# Designing a nanobody against an archaeal ester cyclase

Target, an ester cyclase from Archaea: MSIEDNKRIVLRFFEEGPSKGDLRAADELLAPNFALHTPLPSAPGIKGMNDVITACRSAFEHLNVTVEDMVAEEDKVAARFTARGIHKGAFMDLVPTGKSITMTGIEIFRIENGKIAELWGEANLLGLMQQLGILPPLGQ

Starting nanobody, numbered sequentially like the target: EVQLVESGGGLVQAGGSLRLFCAASGFTLSEYSVAWLRQAPGKRREWVALILKSGFAIYADSVKDRFTISRDNAKNTVSLQMNSLKPEDTAIYFCARLNTDRQWLWGQGTQVTVSS

This is the structural model for those sequences.
């Protein structure tokens, strides 16, 4: 697989999963032994990825995830993303706040045999909590 | 009345460990998300750690892998285990919980001083 093919797989995953909620289409891009490494609470593997997407989509109305940049080398793709939505459902024990959110993050994907085999995710969770009104504003 | 009281602060040498406690009276702490914040002299307050009702914990990058926030529901407390302490960790540490209407209830704070 070329690095451009790997980038297309990653971009399609963001489109079908978090942005569209088409979990069947998103799962077709994941290897059977897919491994998930995320700061969010999750089950392992494909189930964990599906649970995270479902939880985020139920918590945030109009959820949209934009890939801002990708770099790739060998079997890895790093994607910088921005997620936007409106907090209208429960999220990690938080009652809906009605606030619009913008969360940025970076995910690294390992591609194997044309499938996503592994994902390492990082996101600005403290920034998200600040937007939801959980943290005091800076400059009090 | 409804209160949070921090304890466990003190003087410790760099590389050492300290455990802070946040005790609640007048309410059941396990029903709330609880945070630790800190303020060094002349600095703005900053987040240290947050524990959700579920027990899921979120940490500031500066303390990740060194600090652990946890609950003890039987004692109605939340604690902050601080390992590998650095002089930069010197601050007044506050615990806080989120009220149901998005207001914070704060404790009075406990001083942590890390000497080199």
């Amino acid at each position: 697989m070329s690095i451009e093919d790997n980038k297309r797989i990653v971009l399609r995953f963001f489109e079908e999963g978090p942005s569209k909620g088409d979990l069947r289409a998103a799962d077709e891009l994941l290897a059977p032994n897919f491994a998930l490494h995320t700061p969010l609470p999750s089950a392992p593997g494909i189930k964990g990825m599906n649970d995270v997407i479902t939880a985020c989509r139920s918590a945030f109305e109009h959820l949209n995830v934009t890939v801002e940049d990708m770099v790739a080398e060998e079997d890895k793709v790093a994607a910088r993303f921005t997620a936007r939505g409106i907090h209208k459902g429960a999220f990690m024990d938080l009652v809906p706040t009605g606030k619009s959110i913008t969360m940025t993050g970076i995910e690294i994907f390992r591609i194997e045999n044309g499938k996503i085999a592994e994902l390492w995710g990082e996101a600005n969770l403290l920034g998200l909590m600040q937007q939801l009104g959980i943290l005091p504003p800076l400059g009090q | 009345e409804v209160q949070l009281v921090e304890s466990g602060g003190g003087l410790v040498q760099a590389g050492g460990s300290l455990r802070l406690f946040c005790a609640a009276s007048g309410f059941t702490l396990s029903e709330y998300s609880v945070a630790w914040l800190r303020q060094a002299p002349g600095k703005r307050r900053e987040w240290v750690a947050l524990i959700l009702k579920s027990g899921f914990a979120i940490y500031a990058d500066s303390v990740k892998d060194r600090f652990t926030i946890s609950r003890d529901n039987a004692k109605n407390t939340v604690s902050l285990q601080m390992n590998s302490l650095k002089p930069e960790d010197t601050a007044i540490y506050f615990c806080a919980r989120l009220n149901t209407d998005r207001q914070w209830l704060w404790g009075q704070g406990t001083q942590v001083t890390v000497s080199s």

All structures and effects on binding here are computed from predicted interfaces, not measured.

## L52V/S54K

What happens to predicted affinity when L52V/S54K shortens the binder's Leu52 and makes Ser54 positive? Both lie in CDR2, and neither has known contacts, since the starting design has no reliable docking position.

Result: Predicted affinity falls. The variant is also unplaced, so contacts offer no explanation.

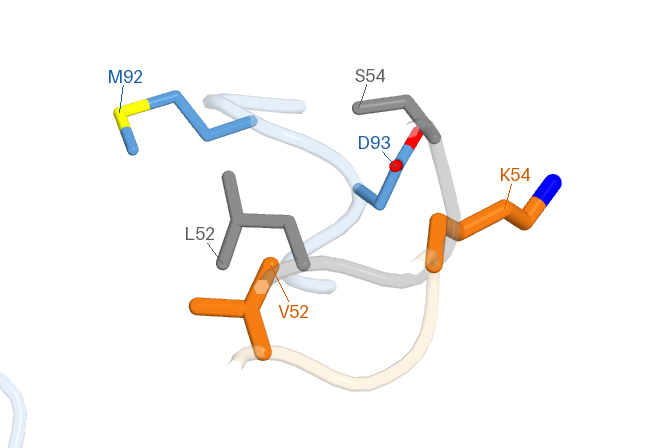
L52V/S54K with target Met92 and Asp93; in close-ups, old side chains are gray, new ones orange and target residues blue. These views use one predicted model apiece and draw its polar contacts as dashes; the text counts only contacts that most of the models share.

## L52F/S54D

Is a colleague right that L52F/S54D, placing a ring and a negative charge at those same binder positions, weakens predicted binding?

Result: Yes, it is predicted to weaken. Neither charge at position 54 has helped, though each came with a second replacement.

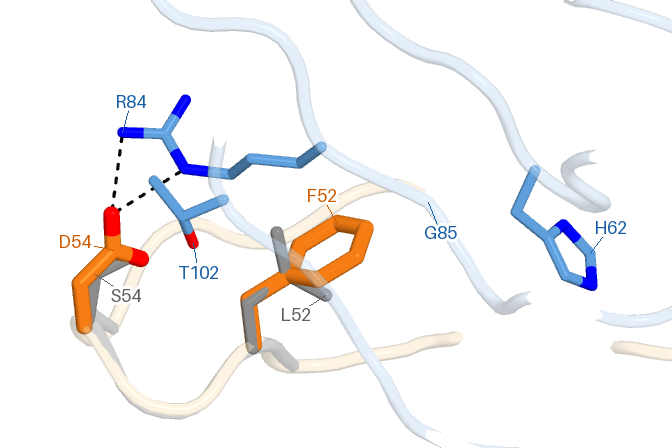
L52F/S54D with target His62, Arg84, Gly85 and Thr102, the old binder laid onto the new pose.

## L52N/F56L

Is L52N/F56L predicted to bind better, worse or the same? In CDR2, Leu52 becomes polar and Phe56 loses its ring.

Result: Worse. Reduced hydrophobic surface could matter, but no dependable pose supports that inference.

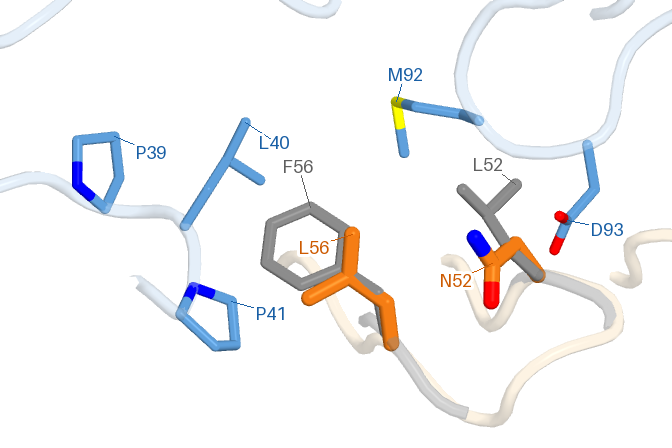
L52N/F56L with target Pro39, Leu40, Pro41, Met92 and Asp93.

## L50N/F56Y/Y59R

What is the computed verdict on L50N/F56Y/Y59R, which gives CDR2 an amide, a hydroxyl and a positive charge?

Result: Detrimental. This more polar loop still finds no clear place on the target.

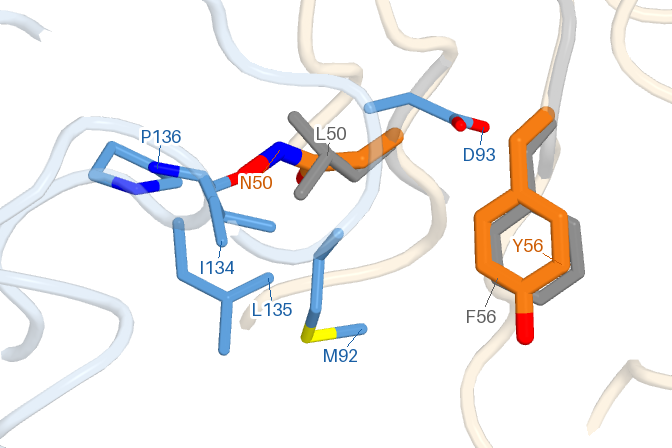
L50N and F56Y with target Met92, Asp93, Ile134, Leu135 and Pro136, the old binder laid onto the new pose.

## S33N/F56Y

How does predicted affinity respond to S33N/F56Y, which enlarges Ser33 in CDR1 and adds a hydroxyl to Phe56?

Result: It drops. Docking stays uncertain, leaving the cause open.

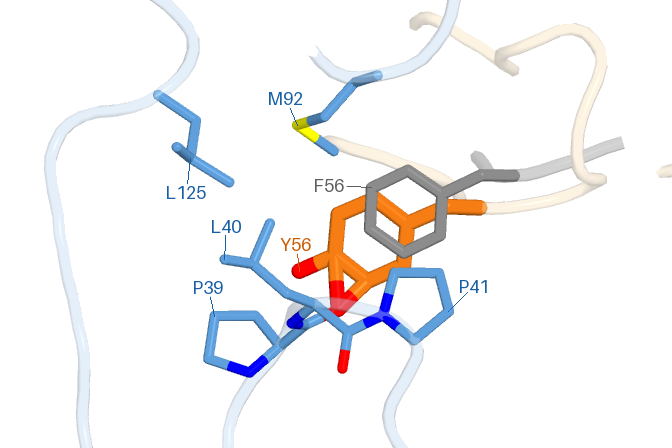
F56Y with target Pro39, Leu40, Pro41, Met92 and Leu125.

## L52P/I58M

Would you agree that L52P/I58M, bringing rigid proline and flexible methionine into CDR2, lowers predicted affinity?

Result: Yes, it comes out lower. Proline may constrain the loop awkwardly, but there are no trustworthy contacts to check.

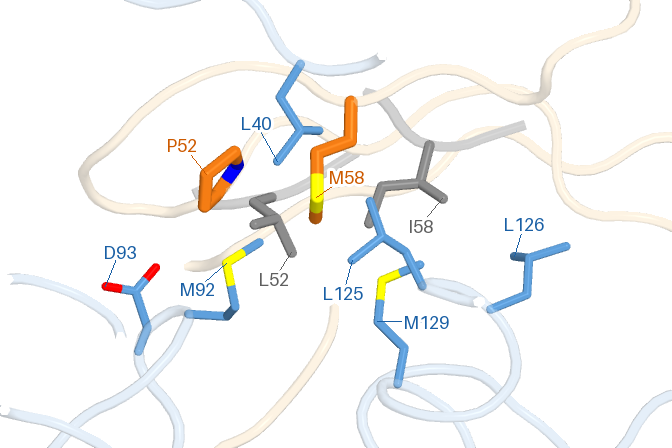
L52P/I58M with target Leu40, Met92, Asp93, Leu125, Leu126 and Met129.

## F56I/I58V

Does F56I/I58V, shrinking two hydrophobic CDR2 side chains, make modelled binding better, worse or no different?

Result: Worse, again without a settled pose to explain why. The starting sequence remains the working design.

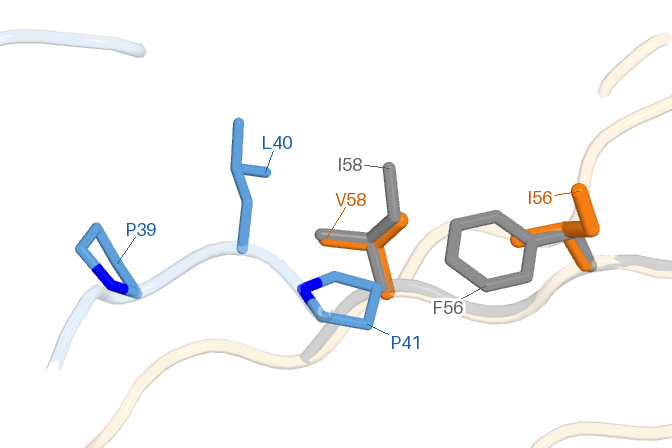
F56I/I58V with target Pro39, Leu40 and Pro41, the old binder laid onto the new pose.

## R102G/W104V

What is the predicted verdict on R102G/W104V? It removes a long, charged side chain and shrinks a bulky aromatic one in CDR3, neither with known contacts.

Result: Highly beneficial, and this becomes the working design. A confident pose appears, with the binder's Val104 against target Pro136, Gly102 making no consistent contact, and CDR2 lying across a largely hydrophobic surface. The large side chains may have obstructed docking or favored another loop shape, though their effects cannot be separated.

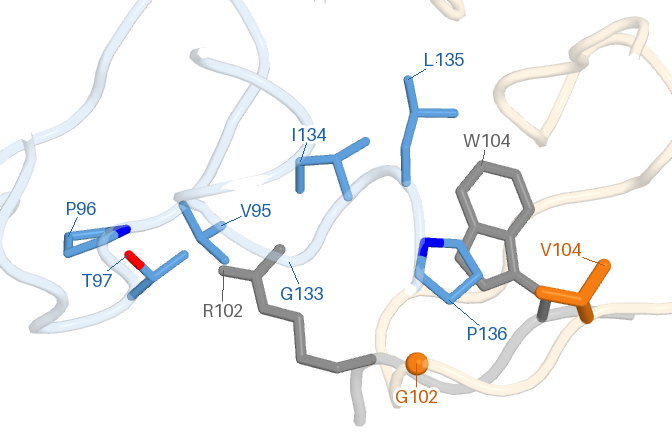
R102G/W104V with target Val95, Pro96, Thr97 and Gly133 through Pro136.

## L50I/F56K

What happens to predicted affinity with L50I/F56K? The binder's Leu50 rests on target Met129 and Leu135, while Phe56 meets target Pro39, Pro41, Met92 and Leu125.

Result: It falls steeply, and the pose becomes uncertain. Lysine probably suits that nonpolar patch poorly, and isoleucine's different branching may add to the cost.

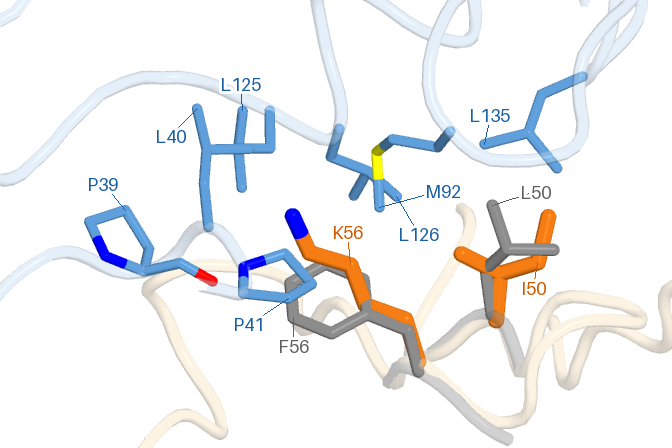
L50I/F56K with target Pro39, Leu40, Pro41, Met92, Leu125, Leu126 and Leu135, the variant laid onto the earlier pose.

## S54G/L98D

Is S54G/L98D predicted to bind more poorly, as a colleague suspects? The binder's Ser54 hydrogen-bonds to target Asp93 through both backbone and side chain, and Leu98 in CDR3 touches target Leu135.

Result: Yes, far more poorly, with no reliable pose. Glycine lacks the hydroxyl and aspartate puts charge beside a hydrophobic residue, so either could be responsible.

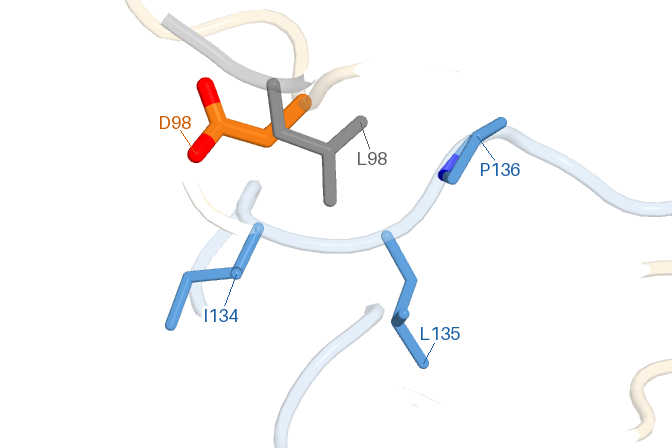
L98D with target Ile134, Leu135 and Pro136.

## L50Y/F56V

Is L50Y/F56V better, worse or the same in the prediction? It adds a ring at binder position 50, facing target Met129 and Leu135, and removes the one facing target Pro39 and Pro41.

Result: Much worse, and docking is no longer defined. Tyrosine may crowd one site while valine underfills the other.

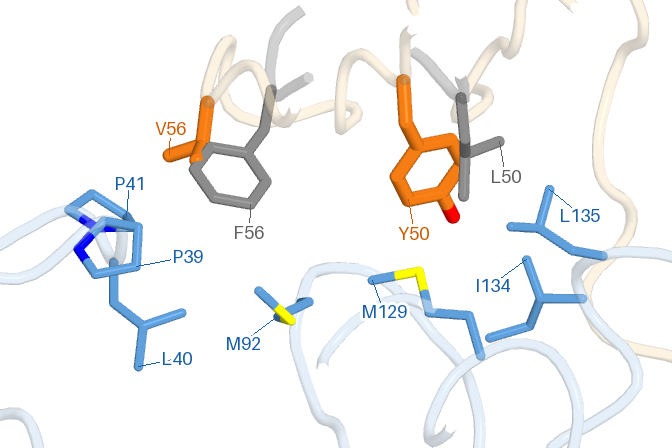
L50Y/F56V with target Pro39, Leu40, Pro41, Met92, Met129, Ile134 and Leu135.

## L50T/L52G/F56Y

And the computed verdict on L50T/L52G/F56Y? Besides the binder's Leu50 and Phe56, this alters Leu52, which leans on target Met92.

Result: Strongly detrimental, leaving no credible pose. Threonine and glycine give up much nonpolar surface, which retaining a ring at position 56 apparently cannot offset.

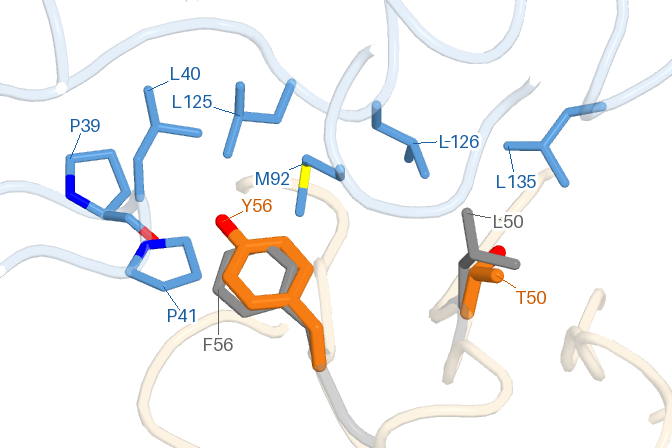
L50T and F56Y with target Pro39, Leu40, Pro41, Met92, Leu125, Leu126 and Leu135, the variant laid onto the earlier pose.

## L52F/I58R/Y59N

Where does predicted affinity go with L52F/I58R/Y59N? The binder's Leu52 contacts target Met92, Ile58 sits against the target's helical Leu125, Leu126 and Met129, and Tyr59 just grazes that Leu126.

Result: Sharply down, and the docking loses definition. Arginine against a hydrophobic helix face is a plausible cause, although it is not tested alone.

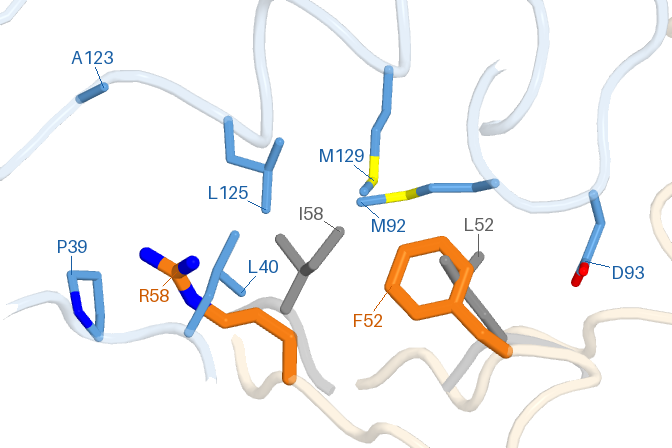
L52F and I58R with target Pro39, Leu40, Met92, Asp93, Ala123, Leu125 and Met129.

## K53M/F56I/I58W

Is it true that K53M/F56I/I58W weakens modelled binding? The binder's Lys53 only brushes target Asp93, while Phe56 and Ile58 both rest on target Leu125 and nearby nonpolar residues.

Result: Yes, greatly, and the pose becomes unreliable. All three new residues are hydrophobic, which suggests that shape matters too. Losing a positive charge near target Asp93 may also contribute.

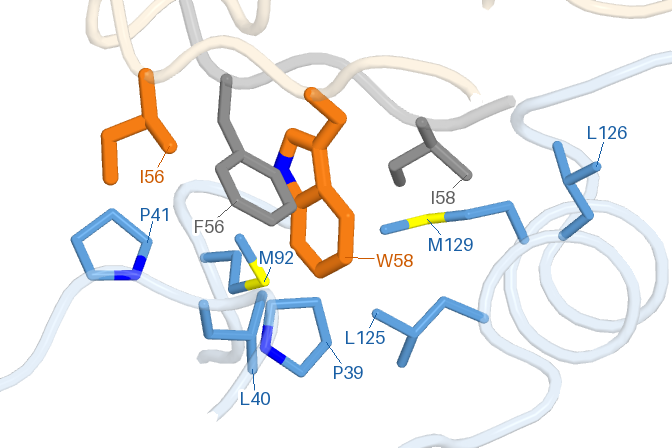
F56I and I58W with target Pro39, Leu40, Pro41, Met92, Leu125, Leu126 and Met129.

## L50F/S54N/F56L

Should we expect better, worse or equal binding from L50F/S54N/F56L? It swaps the binder's leucine and phenylalanine, which both contact target methionines, and lengthens the serine bonded to target Asp93.

Result: Far worse in the prediction, with no firm placement. The two hydrophobic sites may not be interchangeable, or asparagine may fit poorly in the serine's place.

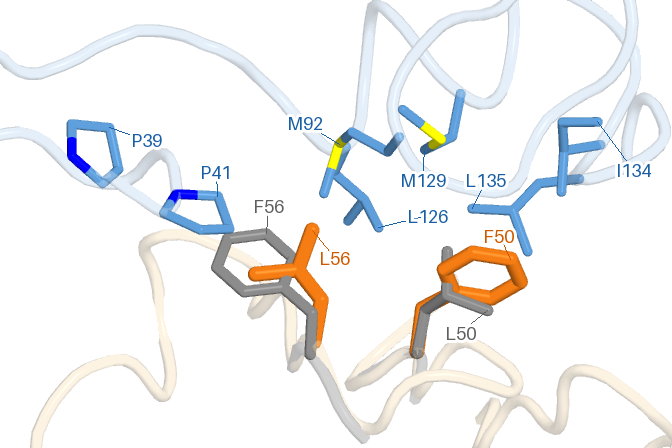
L50F and F56L with target Pro39, Pro41, Met92, Leu126, Met129, Ile134 and Leu135, the variant laid onto the earlier pose.

## S54R/F56L

What verdict does the prediction give on S54R/F56L? Arginine replaces the binder's serine beside target Asp93, and leucine replaces the ring against target Pro39 and Pro41.

Result: Very detrimental. No confident pose survives, so no salt bridge can be claimed. Arginine may be too long here, or the missing ring may outweigh any attraction.

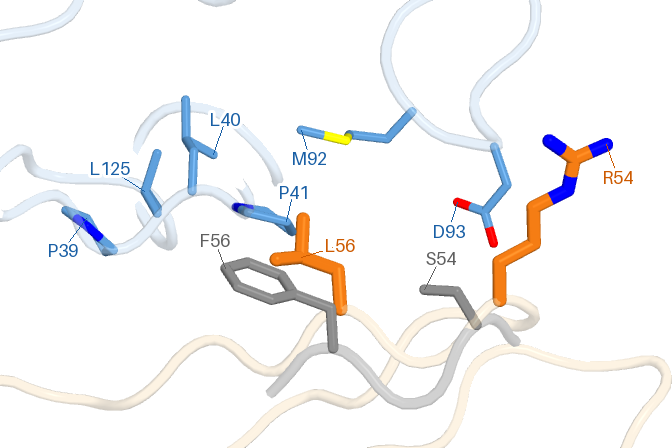
S54R/F56L with target Pro39, Leu40, Pro41, Met92, Asp93 and Leu125.

## I58V/T100D

What does I58V/T100D do to predicted affinity? The binder's Ile58 covers target Leu125, Leu126 and Met129, while Thr100 in CDR3 has no lasting contact.

Result: Predicted affinity rises, and both replacements join the working design. Val58 keeps the two leucines but leaves Met129, Asp100 makes no regular contact, and the binder's Leu98 gains target Ile134. A small shift in seating may be responsible, but the contacts do not clearly explain the gain. I58V fared worse alongside F56I in the starting design, so context appears to matter.

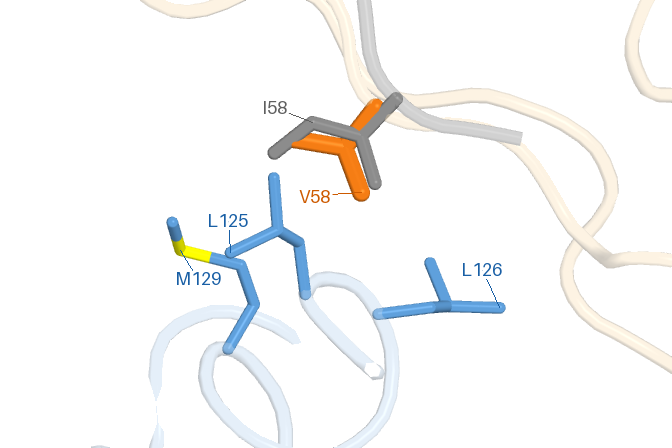
I58V with target Leu125, Leu126 and Met129.

## T28P/L29I/S33Y

Is a colleague right to expect weaker binding from T28P/L29I/S33Y? None of these CDR1 residues consistently touches the target in the working design.

Result: No, predicted binding strengthens, and all three replacements stay. The binder's Tyr33 now lies against target Leu94 and Ile134, while Pro28 and Ile29 still lack steady contacts. Its Asp100 gains target Val95, though Leu98 loses target Ile134 and Ser54 loses its side-chain hydrogen bond to target Asp93.

The tyrosine ring plausibly bridges two hydrophobic loops, which serine, or the asparagine tried earlier, is ill suited to do. The other two replacements could also help by shaping CDR1.

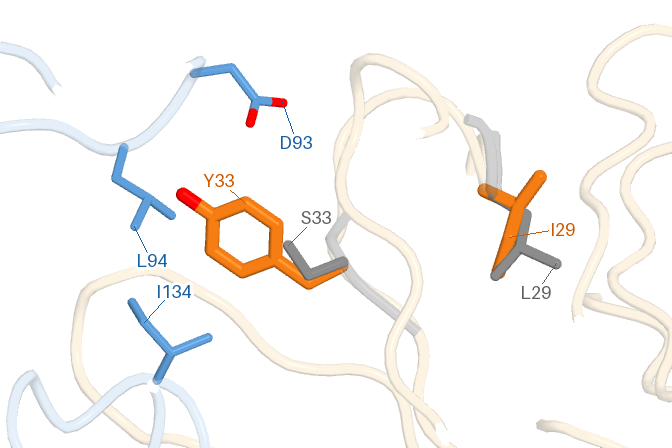
L29I and S33Y with target Asp93, Leu94 and Ile134.

## The final design

The best design overall carries T28P/L29I/S33Y/I58V/T100D/R102G/W104V. It has a confident modelled interface and is predicted to bind far better than the start.

Final sequence: EVQLVESGGGLVQAGGSLRLFCAASGFPISEYYVAWLRQAPGKRREWVALILKSGFAVYADSVKDRFTISRDNAKNTVSLQMNSLKPEDTAIYFCARLNDDGQVLWGQGTQVTVSS

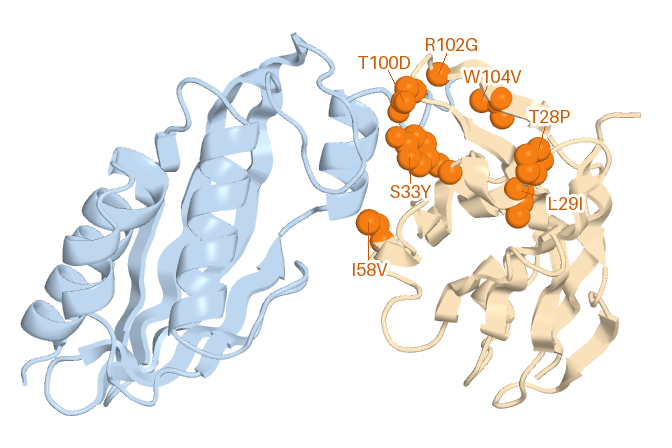
The whole final complex, with the target pale blue, the binder pale orange and side chains that differ from the start as orange spheres.

## What this target wants from a binder

The predictions favor closely fitted hydrophobic side chains, centered on CDR2. The binder's Phe56 spans target Pro39, Leu40, Pro41, Met92 and Leu125. Its Leu50 meets target Met129, Ile134 and Leu135, its Leu52 lies along target Met92 to Leu94, and a compact Val58 suits target Leu125 and Leu126.

Around this core, the predictions favor an aromatic Tyr33 against target Leu94 and Ile134, and a trimmed CDR3, with Gly102, Val104 on target Pro136 and Asp100 beside target Val95. The framework contributes too: Leu37 touches target Leu138, while Trp47 covers target Leu135, Pro136 and Leu138 and hydrogen-bonds to that proline's backbone.

Elsewhere, the binder's Lys53 and small Ser54 form backbone hydrogen bonds with target Asp93, and framework Lys64 makes a salt bridge with target Glu122.

The predictions disfavor the original bulky pair at binder positions 102 and 104, charges facing the hydrophobic patches, and large residues at 58. Every variant that replaces Leu50, Leu52, Ser54 or Phe56 fares worse, so these are best kept. Since replacements always come in groups, the role of each remains an inference.